User: The target is an aminotransferase class I/II-fold pyridoxal phosphate-dependent enzyme from Streptomyces.

Target sequence: MAWEHLLQELLTADLTAELSKRRSALDERRQATLNALAVVPGVHVDADARGAFFVFADVSGTHGLRSGDRTISSAADFAELLLAQANVAVVPGSDFAAPDHVRISYTVSPDRLTEALERTGAFVAGLT

Starting binder: SVVESVEAAVDKLEALVKSGEGISPPLLEAMHDYLALIEFLIGEYEEDAKEDSEEREEYESIVKDLKDLKEKAEDLIKEYKAIAAALNQ

The two are predicted to dock like this:
Amino acid sequence: MAWEHLLQELLTADLTAELSKRRSALDERRQATLNALAVVPGVHVDADARGAFFVFADVSGTHGLRSGDRTISSAADFAELLLAQANVAVVPGSDFAAPDHVRISYTVSPDRLTEALERTGAFVAGLT
Amino acid sequence: SVVESVEAAVDKLEALVKSGEGISPPLLEAMHDYLALIEFLIGEYEEDAKEDSEEREEYESIVKDLKDLKEKAEDLIKEYKAIAAALNQ
């Protein structure tokens, strides 16, 4: 069952119209996310758009780095430690057949997105 | 309405998860994408409530309903993963 097919079945005219009204807000959030991640060492966002609400970020550049006593050895480790230490939730790419990636949603309010992106950058900068 | 549309979609996702035959990577991906959609709407209606004092109560009511549906969708992802783990046994 392809996501595009299921998403189309779940979208109504009401939802489509609401999302259409707010397209600029989504585009702004997307661009802010791409800009913030572009300067984070060890994290790479592929140029291709993967969806309307998120980006996929390759975090394999963080493998072998440490967060305190914990060593990052997978995208799942990255996601777990980011949540535990920075209170930022991302989804491990194993849920999407992209095991070296995490999925980062940019759907929260602009202020919360800015804070989440800053915390993510600080988390990665603190890896040793 | 937007809330009724989201509720119907969450109910459909629930039925797919509970069927067990719907347990597949595309369903998990769809649940994550729909959760992101709900989160986006919550954030947008929260901002609308700040900007429109005349409609604030209506926006806040919508936000409350969407937050309940978000929690249900989050629980469905947990249920999906529990069923998927059991099927791999």

All structures and binding outcomes here are computed, not measured.

Binder E29 touches the target's F96, F40 lies against its L19, R22, L26, R29, F53 and T107, and L41 grazes its L15, E18 and L19. What happens to binding with E29D/F40Y/L41Q?

Model: Predicted binding gets much weaker, with no reliable bound structure. Added polarity near the target's leucines may be costly, but the three effects cannot be separated.

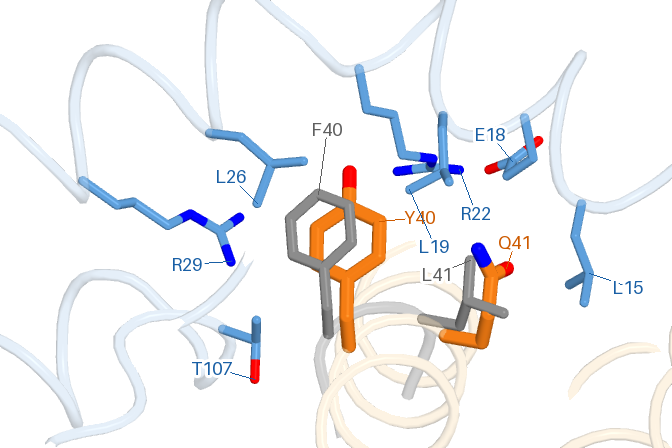
F40Y and L41Q near target L19, R22 and L26, with old side chains gray, new ones orange and target residues blue. Throughout, dashed lines are the polar contacts of just the one model drawn; some don't hold up in repeat predictions, and the text doesn't count them.

User: Binder S5 hydrogen-bonds to target T12, and A30 touches target L6. After S5N/A30Y, does binding go down?

Model: Yes, it is predicted to drop. N5 keeps T12 and adds the target's D14 and L15, while Y30 meets L10 instead of L6. Despite the added contacts, larger side chains may fit poorly here.

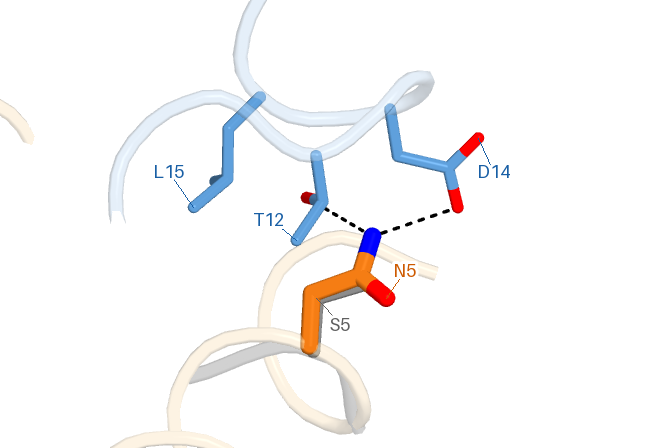
S5N with target T12, D14 and L15.

User: Binder K12 forms a salt bridge with target E9, D33 forms one with target R103, and F40 spans its broad patch. Is binding better after K12F/D33M/F40M, or not?

Model: No, it is predicted to be worse. Both salt bridges vanish, and M40 misses the target's R22 and R29. Any of these losses could matter.

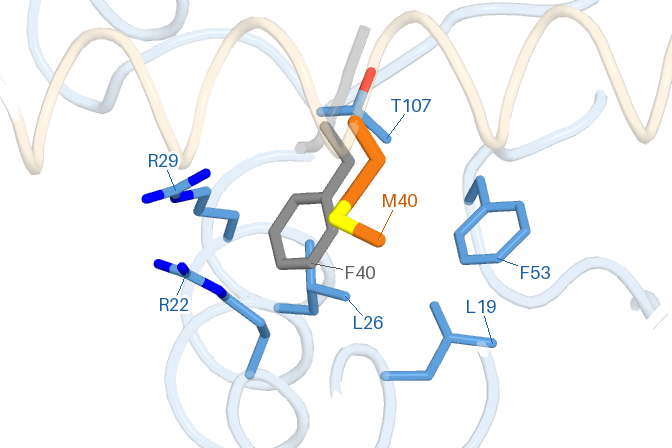
F40M with target L19, R22, L26, R29 and F53.

User: Binder Y34 rests on target L10 and L15. What happens if we go with Y34V?

Model: Predicted binding improves, making this variant the incumbent. V34 only brushes L10, but binder D33 gains target L7, and A36 gains a backbone hydrogen bond to target T107, while some H32 and D33 contacts go. Removing the bulky ring probably lets the binder's second helix settle differently.

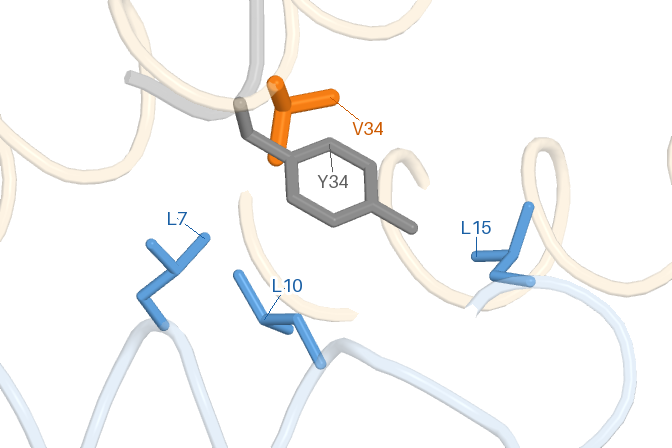
Y34V with target L7, L10 and L15.

User: Binder S1 makes a backbone hydrogen bond to target D14. Does S1Y lower binding?

Model: Yes, in the prediction. That bond survives, but binder A9, L16 and P26 lose the target's L10, L6 and W3, respectively. The ring gains no partner and may shift the binder's seating.

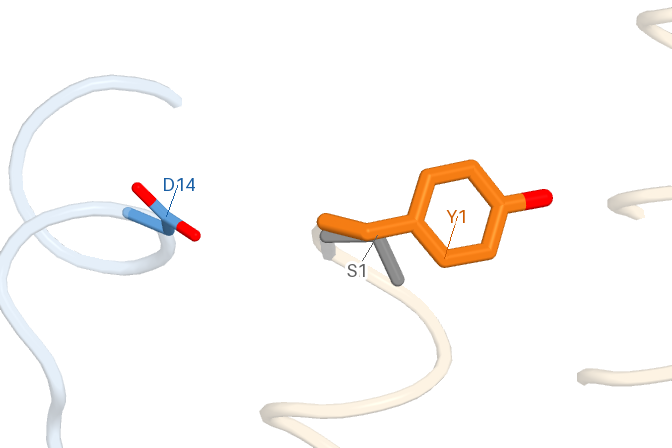
S1Y with target D14.

User: Binder A36 touches target F53 and T107, E39 grazes target S105, T107 and V108, and K81 grazes target D95. Is A36T/E39F/K81Y better, or not?

Model: No, modelled binding is worse. T36 adds a hydrogen bond to S105, Y81 makes one to D95, and F39 hardly reaches T107. These contacts do not explain the decline.

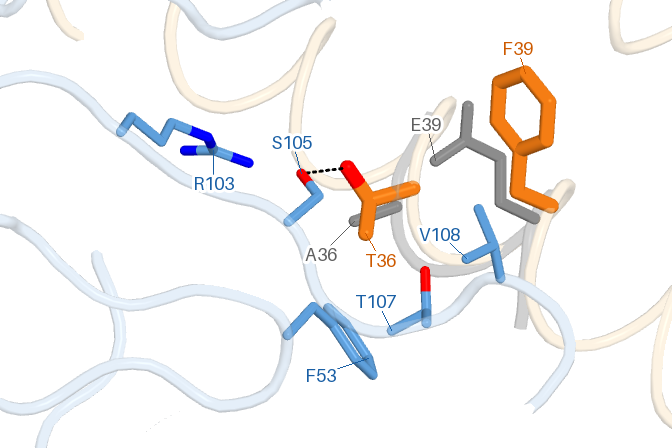
A36T and E39F with target F53, S105, T107 and V108.

User: Binder L37 contacts target L15, L19 and F53, and E44 forms salt bridges with target R22 and R29. What does L37V/E44M do?

Model: Predicted binding weakens. V37 reaches only F53, and M44 touches the target's R22 and A25 without pairing charges. Shorter reach, lost charge or both could be responsible.

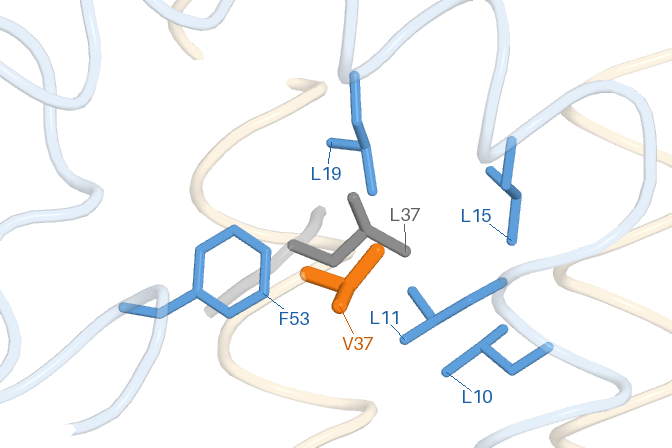
L37V with target L15, L19 and F53.

User: Binder D33 touches target L7 and pairs with R103, while D48 pairs with target R22. After D33S/D48F, does binding fall?

Model: Yes, the prediction falls sharply and gives no trustworthy complex. Removing two acidic partners of the target's arginines is a plausible cause.

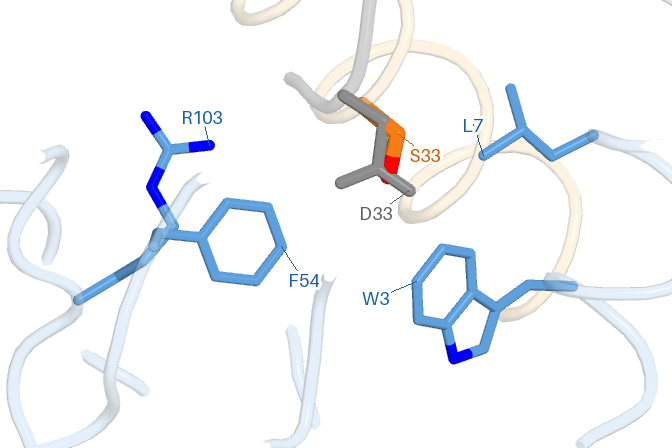
D33S with target W3, L7, F54 and R103.

User: Binder K12 pairs with target E9, A36 touches target F53 and T107, and K81 grazes target D95. Is binding better with K12H/A36V/K81R?

Model: No, it is expected to be worse. R81 gains a salt bridge to D95, but H12 loses the one to E9, and V36 loses the backbone hydrogen bond to T107. A branched side chain may crowd position 36, though this variant does not isolate it.

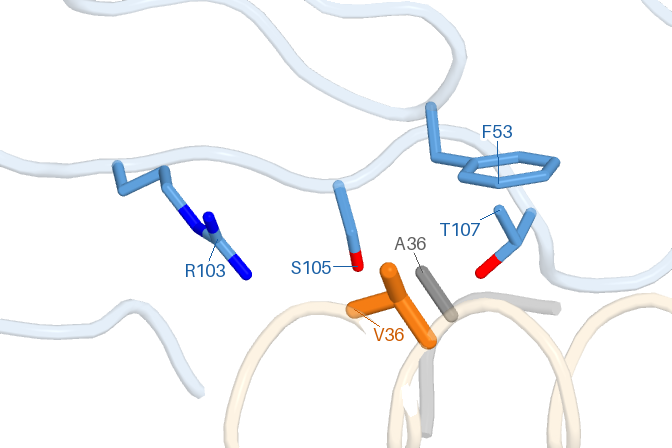
A36V with target F53, S105 and T107.

User: Binder E44 pairs with target R22 and R29. What happens with E44K alone?

Model: Predicted binding gets far weaker, and no dependable binding arrangement emerges. Lysine puts a positive charge beside two arginines, probably turning attraction into repulsion.

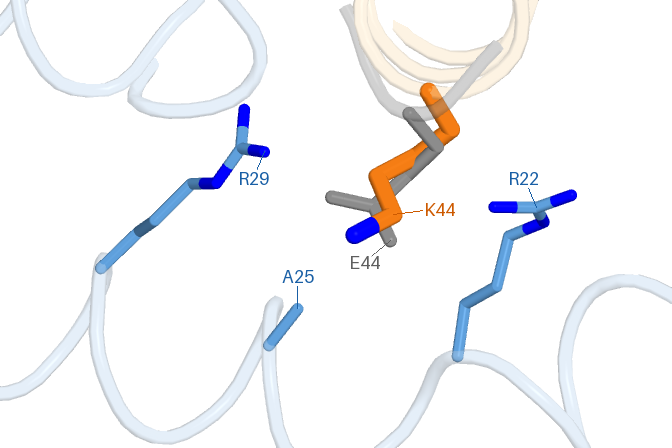
E44K with target R22, A25 and R29.

User: Binder A30 touches target L6, A36 touches target F53 and T107, and F40 covers the target's surface from L19 to R29, plus T107. Does A30Y/A36N/F40V reduce binding?

Model: Yes, the predicted loss is large. Y30 touches the target's L6, L7 and L10, N36 hydrogen-bonds to the F53 backbone instead of T107, and V40 contacts only L26, F53 and T107. Binder K12, L13 and L16 also lose contacts, so Y30 may push the first helix away while V40 leaves a gap.

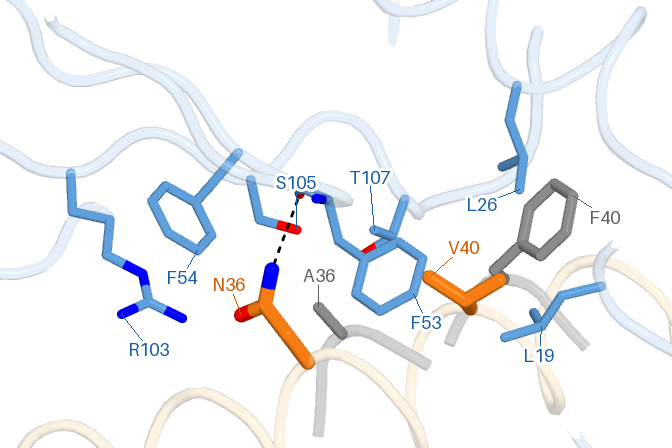
F40V and A36N with target L19, L26, F53 and T107.

User: Binder S5 hydrogen-bonds to target T12 and touches L15, while E39 grazes target S105, T107 and V108. Is S5G/E39T better, or not?

Model: Better, according to the prediction, and it becomes the incumbent, retaining V34. G5 makes little contact, T39 rests on V108, and binder V6 picks up target L15 as L37 loses it. Extra room at 5 or threonine's methyl group at 39 could be helping.

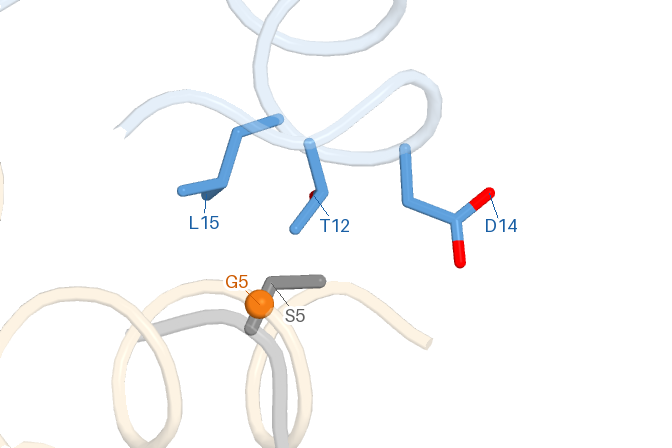
S5G with target T12, D14 and L15.

User: Binder L13 touches target L10, and L37 now contacts target L19 and F53. What happens with L13I/L37M?

Model: Predicted binding is roughly unchanged, so the incumbent stays. I13 keeps L10, and M37 adds the target's L11 and L15. Both substitutions preserve hydrophobic character, which may be enough.

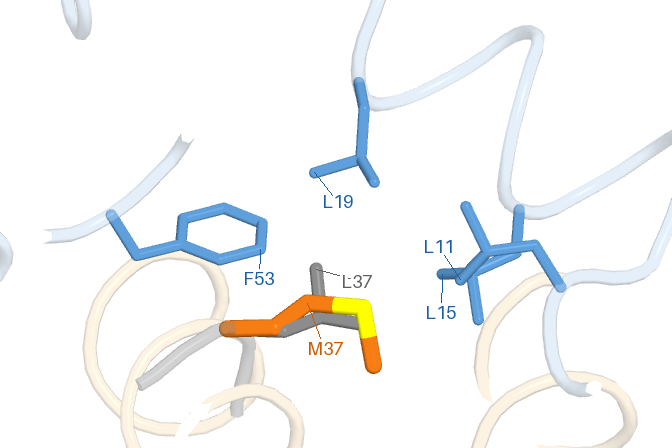
L37M with target L11, L15, L19 and F53.

User: Starting again from binder L37 against target L19 and F53, does binding go down with L37Y?

Model: No, it stays level in the model, and leucine is kept. Y37 adds the target's L11 and L15 and hydrogen-bonds to the L15 and L19 backbone. Binder F40 loses L19, however, perhaps offsetting the gain.

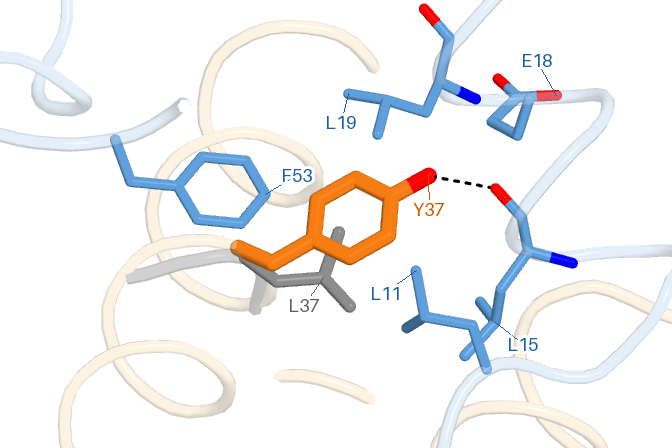
L37Y with target L11, L15, L19 and F53.

User: Is binding better if that same leucine, beside target L19 and F53, undergoes L37H?

Model: No, it is predicted to be far worse. H37 touches the target's L7, L11, L19 and F53, while binder A36 loses its hydrogen bond to target T107. This hydrophobic pocket probably dislikes histidine's polar ring, whereas tyrosine offers a nonpolar ring and finds partners for its hydroxyl.

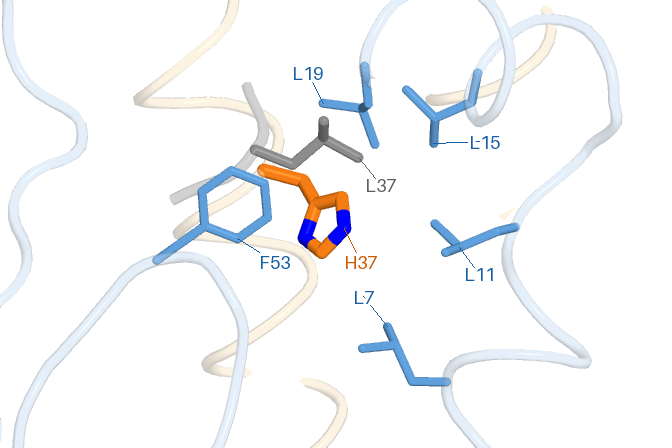
L37H with target L7, L11, L19 and F53.

User: Binder V34 grazes target L7 and L10, F40 covers the patch around target L26, and L41 grazes target L15 and E18. What does V34Y/F40L/L41T do?

Model: Predicted binding weakens greatly, leaving no credible complex. Restoring Y34 undoes an earlier gain, and losing the F40 ring or making position 41 polar may add to the damage.

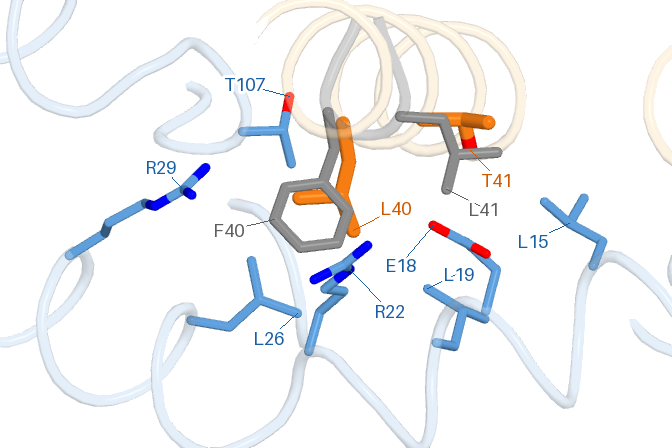
F40L and L41T with target L15, L19, R22 and L26.

User: Binder D33 pairs with target R103, and E44 with target R22 and R29. After D33S/E44F, is binding lower?

Model: Yes, much lower in the prediction. S33 touches the target's L7 and F53, and F44 its R22 and A25, but their salt bridges are gone. Binder E29 now pairs with R103, apparently without making up the loss.

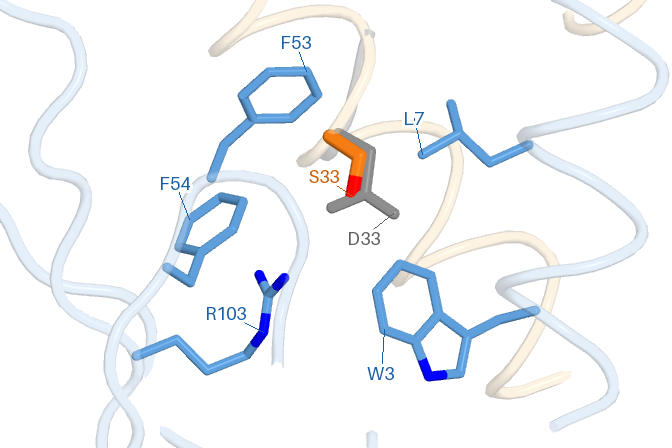
D33S with target L7, F53 and R103.

User: Binder L16 grazes target L6, E29 touches target F96, and H32 contacts target V91 and R103. Is L16M/E29M/H32W better, or not?

Model: Yes, predicted binding improves, giving a new incumbent. M16 settles onto L6, and M29 reaches the target's W3, F54, F56, F96 and R103. W32 keeps histidine's contacts, including the backbone hydrogen bond to R103. A flexible hydrophobic chain should suit that aromatic cluster, though M29 is not tested alone.

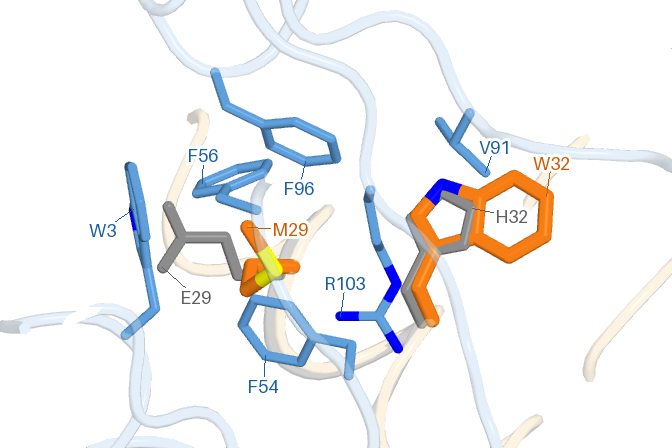
E29M and H32W with target W3, F54, F56, V91, F96 and R103.

User: Which design is best overall, and what does this target want?

Model: The best carries S5G/L16M/E29M/H32W/Y34V/E39T. It is predicted to bind far better than the start, with a confidently modelled interface.

Final binder: SVVEGVEAAVDKLEAMVKSGEGISPPLLMAMWDVLALITFLIGEYEEDAKEDSEEREEYESIVKDLKDLKEKAEDLIKEYKAIAAALNQ

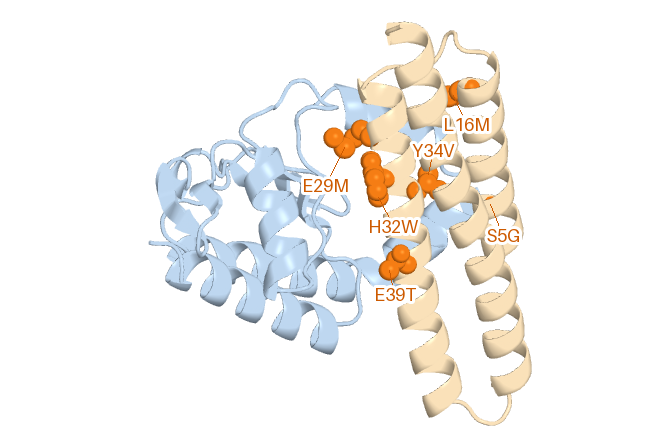
The final complex, with the target pale blue, the binder pale orange and side chains that differ from the start as orange spheres.

The predictions favor an interface carried mainly by the binder's second helix. Its hydrophobic contacts come from M29 in the target's aromatic cluster, W32 on target V91, and F40 across the patch around target L26. Position 37, facing target L19 and F53, accepts leucine, methionine or tyrosine. On the first helix, L13 and M16 cover target L10 and L6.

They also favor acidic residues facing the target's arginines: D33 for R103, E44 for R22 and R29, and D48 for R22. Small side chains appear to suit binder positions 5, 30, 34, 36 and 39, although only 34 is tested alone.

The clearest things to avoid are lysine at 44, histidine at 37, and tyrosine at 1 or 34. Every variant replacing D33, A36 or F40 is also predicted to bind less well, though always with other substitutions present.